# Substitutions in a nanobody against an Azospirillum head decoration protein

The target is the head decoration protein from Azospirillum.

Target sequence: MATKSTAVFPQTLVSGNAVTTAANVTLTGTPDNTVPLLTAPSDGAEINGLTVLPCATCAATVAYLYASKDTGTTKRLIAAKLVAATTVSTTAAATAVDFGFSDSNLLLLAGNEQLFVGTSVALAAGFSWHAQGRGYTGSV

Starting nanobody, numbered sequentially along the chain: EVQLQASGGGLVQAGGSLRLSCAASRSVLSFLFTGWYRQAPGKQRELVASIFNEGFTPYPDSVKGRFAISRDNAENTVYLQMNSLKPEDTAVYYCNTYYSDGRDFWGQGTQVTVSS

Here is the predicted structure of the unmutated complex.
Amino acid sequence: MATKSTAVFPQTLVSGNAVTTAANVTLTGTPDNTVPLLTAPSDGAEINGLTVLPCATCAATVAYLYASKDTGTTKRLIAAKLVAATTVSTTAAATAVDFGFSDSNLLLLAGNEQLFVGTSVALAAGFSWHAQGRGYTGSV
Amino acid sequence: EVQLQASGGGLVQAGGSLRLSCAASRSVLSFLFTGWYRQAPGKQRELVASIFNEGFTPYPDSVKGRFAISRDNAENTVYLQMNSLKPEDTAVYYCNTYYSDGRDFWGQGTQVTVSS
Repeated sequence: MATKSTAVFPQTLVSGNAVTTAANVTLTGTPDNTVPLLTAPSDGAEINGLTVLPCATCAATVAYLYASKDTGTTKRLIAAKLVAATTVSTTAAATAVDFGFSDSNLLLLAGNEQLFVGTSVALAAGFSWHAQGRGYTGSV
Repeated sequence: EVQLQASGGGLVQAGGSLRLSCAASRSVLSFLFTGWYRQAPGKQRELVASIFNEGFTPYPDSVKGRFAISRDNAENTVYLQMNSLKPEDTAVYYCNTYYSDGRDFWGQGTQVTVSS
């Protein structure tokens, strides 16, 4: 395998949003109840932020991140984060759980690669996901 | 290039234990994910243990409480401790490491056979 040795020119802002409500309990083969979060542009992307936020009081939940290079036919589990049990009310707000991607710790996506997400516990109000980054516009 | 070598398989009676090793030719400290998969003949490959960069280790229900994954950074090695083995655990076991730059490496498998 070669590391990425070509300078990249992030030219397009990209973002993705998703809400997961049904429980994702099958993690391989055909993961259940996953939701598309973001599709990289044709030249690829670098993701520098990815968070999940419970939208209501919830039990402890595992938030799962999957990558797919074939339009969701094959989803590969690539990251997970614990969302602690959270109380949400008019006087207690949830805090988004950060997957830790940043400009110094990028998640790189190939052209047209997709991110899908799931959460291990059902929540009717949902878990709100956000991802952001930059799309590439060729290489120099 | 990272080379992954899975070892430690063998024949064991039901109720027994095995410890699998996945040794990397280079440091695995920069990975997002390392996982153990198994594949029985005619079946799809299934994830049975995973360890993420922060040390979080989820397991599917079929092995929860029986399998434990761990990492030894000094030896660049990830282990799978398999206890209370059952005949349905018979499979070829593979280790895998995924990096944030999209590189996805798989080791050669090691056979685990559990006899009744």

All structures and binding outcomes here come from prediction, and none has been measured.

## Trial 1: F52E

F52, in the nanobody's CDR2, lies against the target strand formed by L77, I78, A79 and A80. Replacing it with glutamate is predicted to weaken binding, and the variant has no reliable docked position. A charge is probably a poor trade for a ring on this nonpolar stretch, at least with the neighboring binder residues as they stand. The starting design remains the baseline.

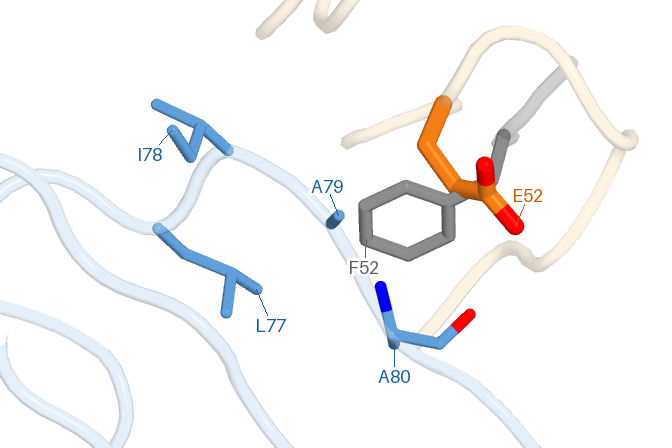
F52E beside target L77 to A80, with the old side chain gray, the new one orange and the target's residues blue. Here and below, any dashes link polar atoms that lie close in one sampled model; the text counts only contacts that most of the models share.

## Trial 2: R103H/D104F

Both positions are in CDR3. R103 has no consistent contact with the target, while D104 forms a salt bridge with target R76. Predicted binding weakens with the pair, and the complex becomes uncertain. Phenylalanine cannot replace the charge pairing with R76, which is a plausible cause, but R103H may contribute too. Neither is kept.

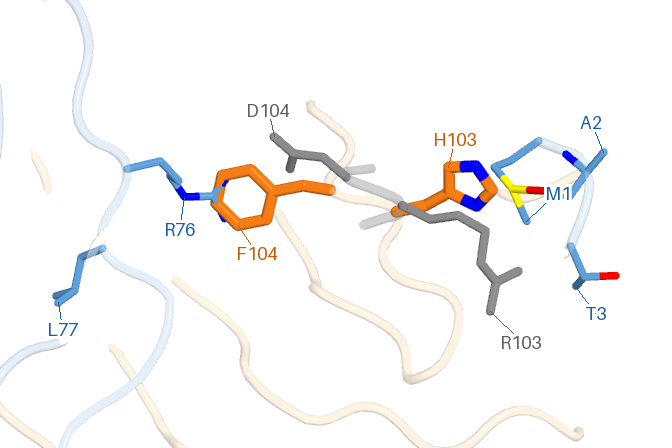
R103H/D104F laid onto the earlier design's pose, near target M1 to T3, R76 and L77.

## Trial 3: R103W

This time R103, which has no steady target partner, changes alone. Tryptophan is predicted to weaken binding, leaving the nanobody without a clear placement. The contacts don't explain this, although it is a reason not to blame the previous result entirely on D104F. R103 stays.

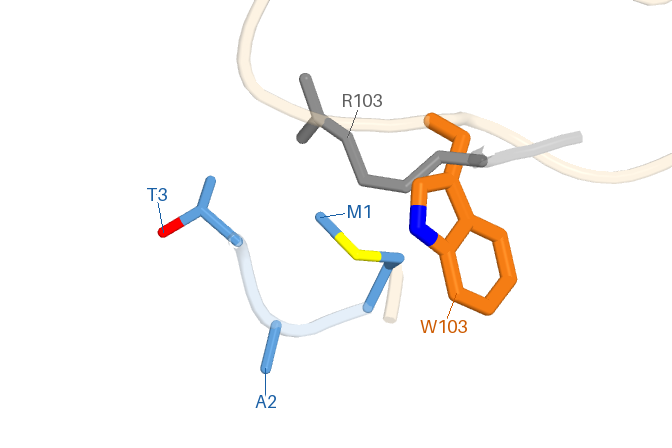
R103W laid onto the earlier design's pose, near target M1, A2 and T3.

## Trial 4: P58V

P58 in CDR2 makes no lasting contact with the target. Valine here is predicted to strengthen binding.

V58 rests against target Y64. Elsewhere, binder L32 picks up target I78, while binder E54 loses its close packing with target K81 but keeps the salt bridge. A small branched hydrocarbon suits the face of a tyrosine, and removing proline's backbone constraint may also help CDR2 settle. P58V joins the baseline.

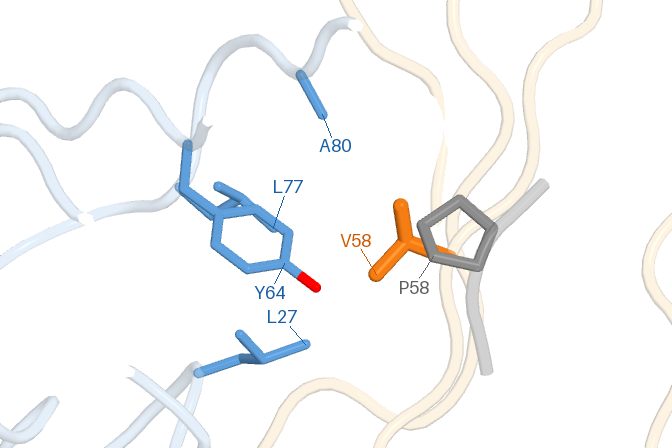
P58V with target L27, Y64, L77 and A80.

## Trial 5: Y98F

Y98 in CDR3 sits against target I78, and phenylalanine removes only its hydroxyl. Binding is predicted to weaken sharply, with no dependable pose left.

The I78 contact alone doesn't account for that, since the ring is still there. The hydroxyl may suit the nearby polar target residues R76 and E113, or support the loop's own shape, but both ideas are inferences. Y98 is retained.

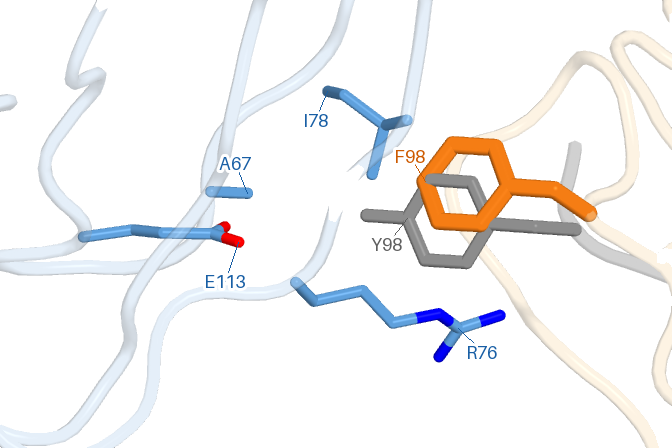
Y98F laid onto the earlier design's pose, with target A67, R76, I78 and E113.

## Trial 6: F33Y/Y98F

F33 in CDR1 only grazes target R76, L77 and I78, while Y98 leans on I78. Adding a hydroxyl to the first ring and removing it from the second is predicted to weaken binding greatly. No convincing complex emerges. Y98F was enough to do this alone, so all we learn about F33Y is that it doesn't rescue the loss. The baseline is unchanged.

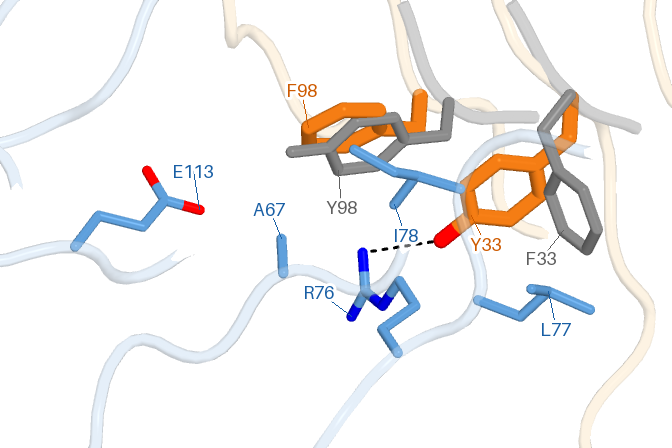
F33Y/Y98F with target A67, R76, L77, I78 and E113.

## Trial 7: Y98G/D101I

In CDR3, Y98 contacts target I78 and D101 contacts target L108. The prediction for this pair is much weaker binding, without a settled position on the target. Isoleucine might seem a natural partner for leucine, but its effect can't be separated from that of glycine, which removes the whole side chain at an already sensitive position. Both substitutions are dropped.

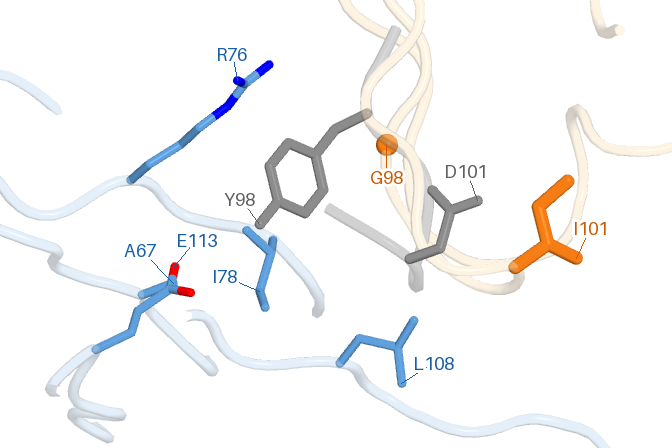
Y98G/D101I with target A67, R76, I78, L108 and E113.

## Trial 8: F33L

Leucine replaces the CDR1 ring that lightly brushes target R76, L77 and I78. Predicted binding is essentially unchanged. L33 makes a proper contact with I78, suggesting that an aliphatic side chain can do the job here, but it brings no clear advantage on this baseline. F33 stays for now.

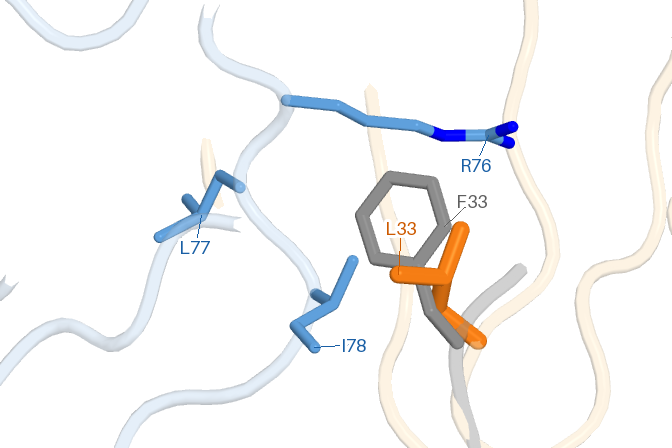
F33L with target R76, L77 and I78.

## Trial 9: F52I

Isoleucine keeps position 52 hydrophobic while removing the ring that spans target L77 to A80. It is predicted to leave binding about the same.

I52 touches only I78 and A79, and the interface rearranges around it. Binder F33 gains target R76, and binder F56 trades target V62 for L27 and Y64. Meanwhile, binder L32 loses target F101, and framework Y37 loses its hydrogen bond to R76. The gains and losses seem to cancel, so the ring appears replaceable, though the substitution is not carried forward.

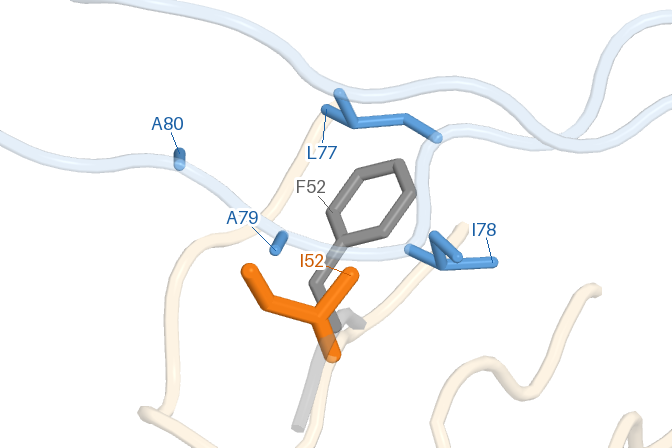
F52I with target L77 to A80, the old binder laid onto the new pose.

## Trial 10: F52E/E54G

F52 covers target L77 to A80, and its CDR2 neighbor E54 holds the salt bridge to target K81. Together, these substitutions are predicted to strengthen binding.

E52 now lies along K81 and takes over the salt bridge, while G54 has no regular contact. Binder F56 also gains K81, and framework L47 loses target T28. In effect, the negative charge has moved along the loop.

Why does this differ from F52E in trial 1? There, E52 and E54 may have repelled each other or competed for the lysine, and glycine may now give the loop room to turn. However, this design also carries V58, and E54G is not tested alone, so the explanation is tentative. Both substitutions enter the baseline.

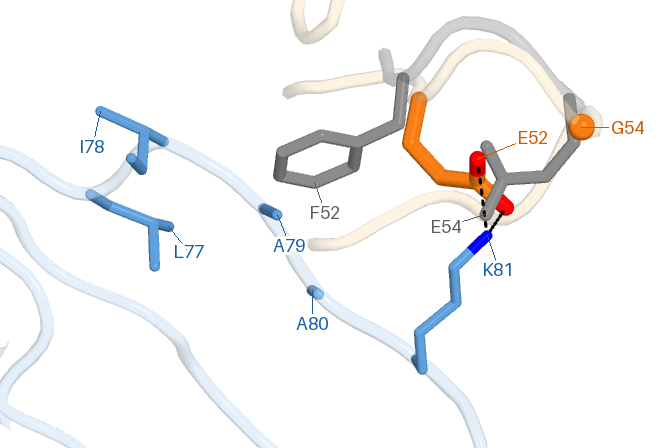
F52E/E54G with target L77 to K81.

## Trial 11: L32I/S100P

L32 in CDR1 touches target I78 and F101. S100 in CDR3 hydrogen bonds to the backbone of target L106 and pairs backbone to backbone with target L108. The double substitution is predicted to weaken binding severely, and the docking becomes unreliable.

Proline has neither a hydroxyl nor a backbone NH, making it a poor fit for that arrangement. Isoleucine's branching close to the backbone could also disturb the fit at 32, so the blame can't be assigned. Neither is adopted.

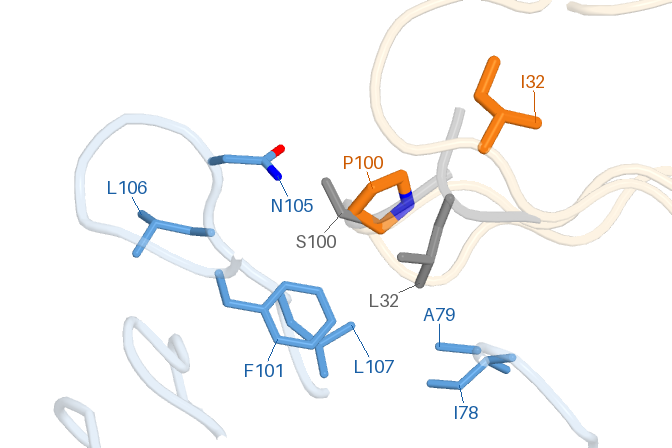
L32I/S100P with target I78, A79, F101 and N105 to L107.

## Trial 12: E52N

E52 runs alongside target K81 and pairs with its charge. With asparagine, predicted binding weakens a great deal and no clear pose survives.

Asparagine is shorter and neutral, so it cannot make the salt bridge. The uncharged F52 and I52 were acceptable while E54 was present, which suggests that CDR2 needs an acid within reach of K81, and E52 now supplies it. The baseline keeps E52.

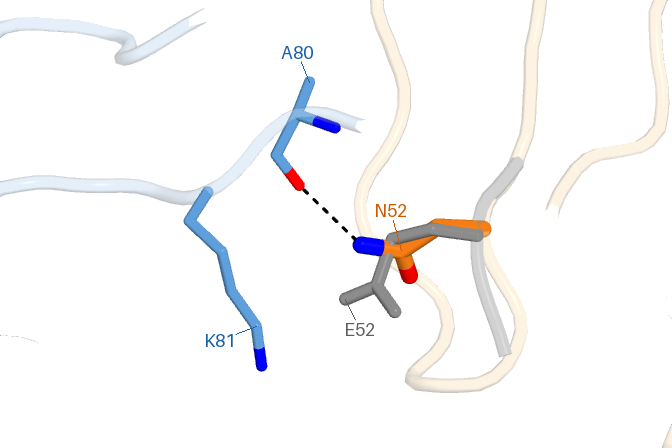
E52N with target A80 and K81.

## Trial 13: S100G

Here S100 changes alone, at the point where CDR3 hydrogen bonds to the main chain of target L106 and L108. Glycine is predicted to weaken binding drastically, leaving the nanobody's placement in doubt. It could in principle keep the backbone pairing, so the likely costs are the missing hydroxyl and a floppier loop. Serine stays.

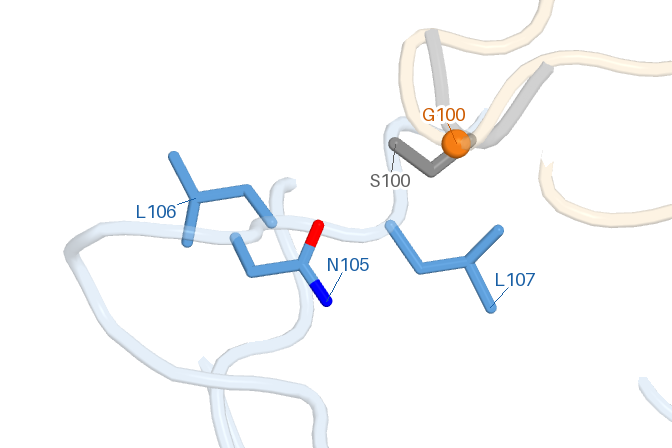
S100G with target N105, L106 and L107.

## Trial 14: Y98R

Arginine replaces the tyrosine resting on target I78, offering a long, charged side chain. Much weaker binding is predicted, again without a trustworthy complex. Arginine lacks the aromatic ring and may be repelled by target R76. Taken with Y98F, this suggests that the site wants tyrosine's particular combination of ring and polar tip, so Y98 remains.

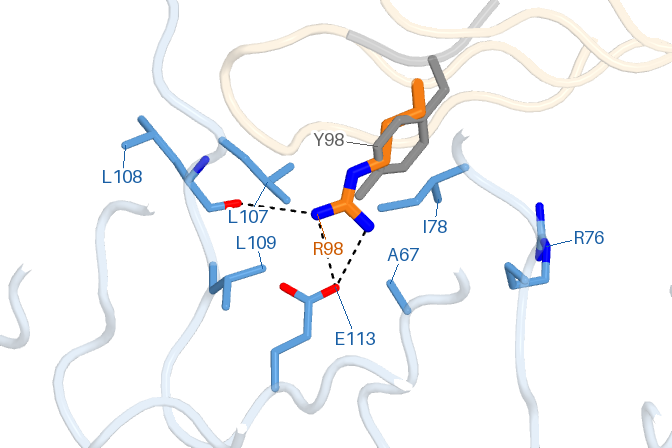
Y98R with target A67, R76, I78, L107 to L109 and E113.

## Trial 15: F33L

On the current baseline, F33 sits against target L77 and I78. Leucine is now predicted to strengthen binding.

L33 keeps those contacts and extends to A79, which binder L32 also reaches. The smaller side chain probably lets CDR1 nestle closer to the strand. The same substitution was neutral in trial 8, before F52E/E54G, so removing the bulky F52 from that same stretch may have changed what fits best. F33L is carried forward.

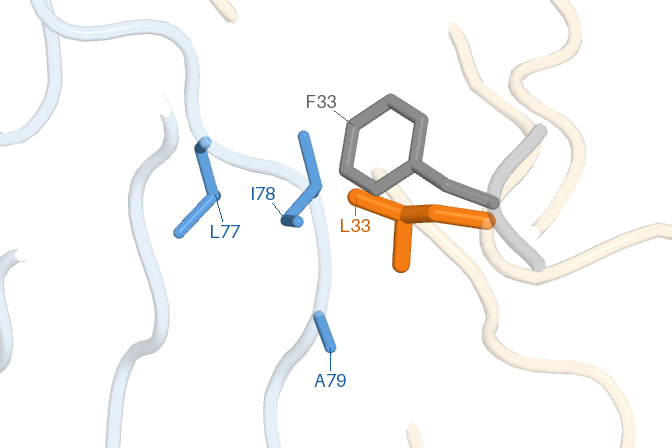
F33L with target L77, I78 and A79.

## Trial 16: F56Y

F56 in CDR2 fits against target V62, A80, K81 and L82. Adding a hydroxyl is predicted to weaken binding. Y56 still touches V62 and L82 but loses A80 and K81. This patch is largely nonpolar, and the ring may shift to keep its hydroxyl in water. The baseline keeps F56.

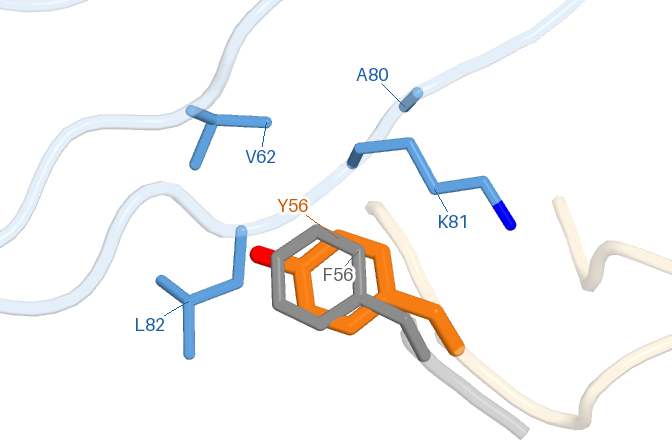
F56Y with target V62, A80, K81 and L82.

## Trial 17: Y99D/S100G

Y99 in CDR3 has no persistent target contact, whereas S100 bonds to the backbone of target L106 and L108. The pair is predicted to weaken binding heavily, and no credible docking remains. S100G already did this by itself, so Y99D fails to compensate and its own effect is unknown. Both are discarded.

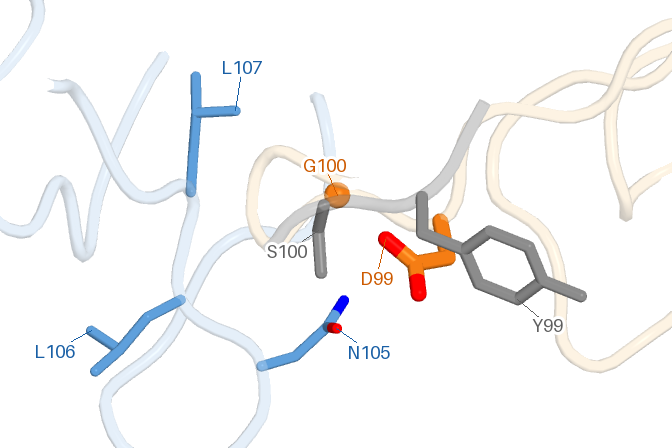
Y99D/S100G with target N105, L106 and L107.

## Trial 18: L29T/L33F

In CDR1, L29 makes no steady target contact, while L33 touches target L77, I78 and A79. Predicted binding weakens with these substitutions.

T29 finds no partner either. The restored F33 keeps L77 and I78, but both it and binder L32 lose A79. That reverses the contact gains of trial 15 and points to position 33, although an effect of L29T can't be excluded. The baseline stands.

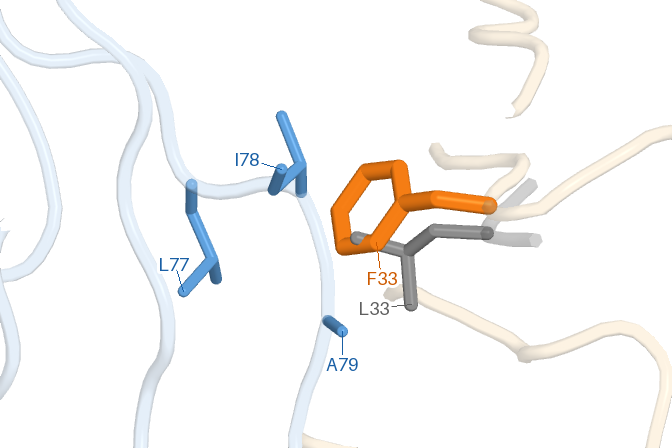
The L33F substitution with target L77, I78 and A79.

## What the target wants from a binder

The best design carries F33L/F52E/E54G/P58V. It is predicted to bind far more strongly than the starting nanobody, and its modelled interface is confident.

Final sequence: EVQLQASGGGLVQAGGSLRLSCAASRSVLSFLLTGWYRQAPGKQRELVASIENGGFTVYPDSVKGRFAISRDNAENTVYLQMNSLKPEDTAVYYCNTYYSDGRDFWGQGTQVTVSS

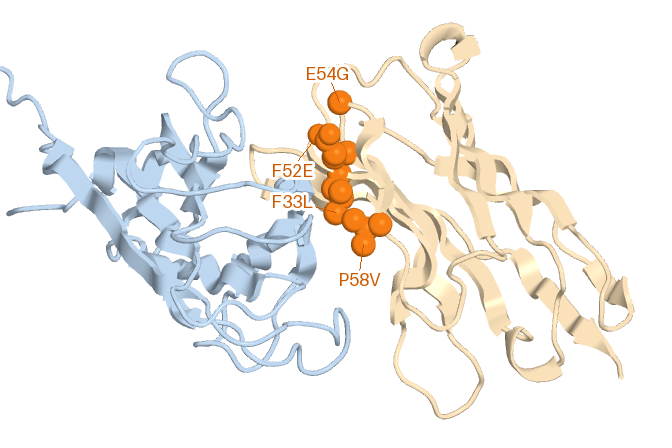
The whole final complex, with the target pale blue, the binder pale orange and side chains that differ from the start as orange spheres.

The predictions favor nonpolar side chains along the target's exposed strands. Binder L32 and L33 cover L77 to A79 between them, with L32 also reaching target F101. Binder F56 fills the patch around V62, A80 and L82, and V58 meets target Y64. Fit matters more than size: leucine is preferred to phenylalanine at 33 once CDR2 has been remodelled, and phenylalanine is preferred to tyrosine at 56.

The target's positive charges at this site call for polar partners. K81 favors an acid in CDR2, best supplied here by E52 together with G54. R76 takes a salt bridge from binder D104 and hydrogen bonds from Y37 and N96, though none of those is tested alone.

In CDR3, the predictions strongly favor tyrosine at 98, against target R76 and I78, and serine at 100, bonding to the backbone of target L106 and L108. Binder D101 also rests on L108. They argue against changing Y98 or S100, even subtly, against leaving K81 without an acid, and probably against crowding acids at both 52 and 54. Nor is a residue safe to change just because it makes no contact, as R103W shows.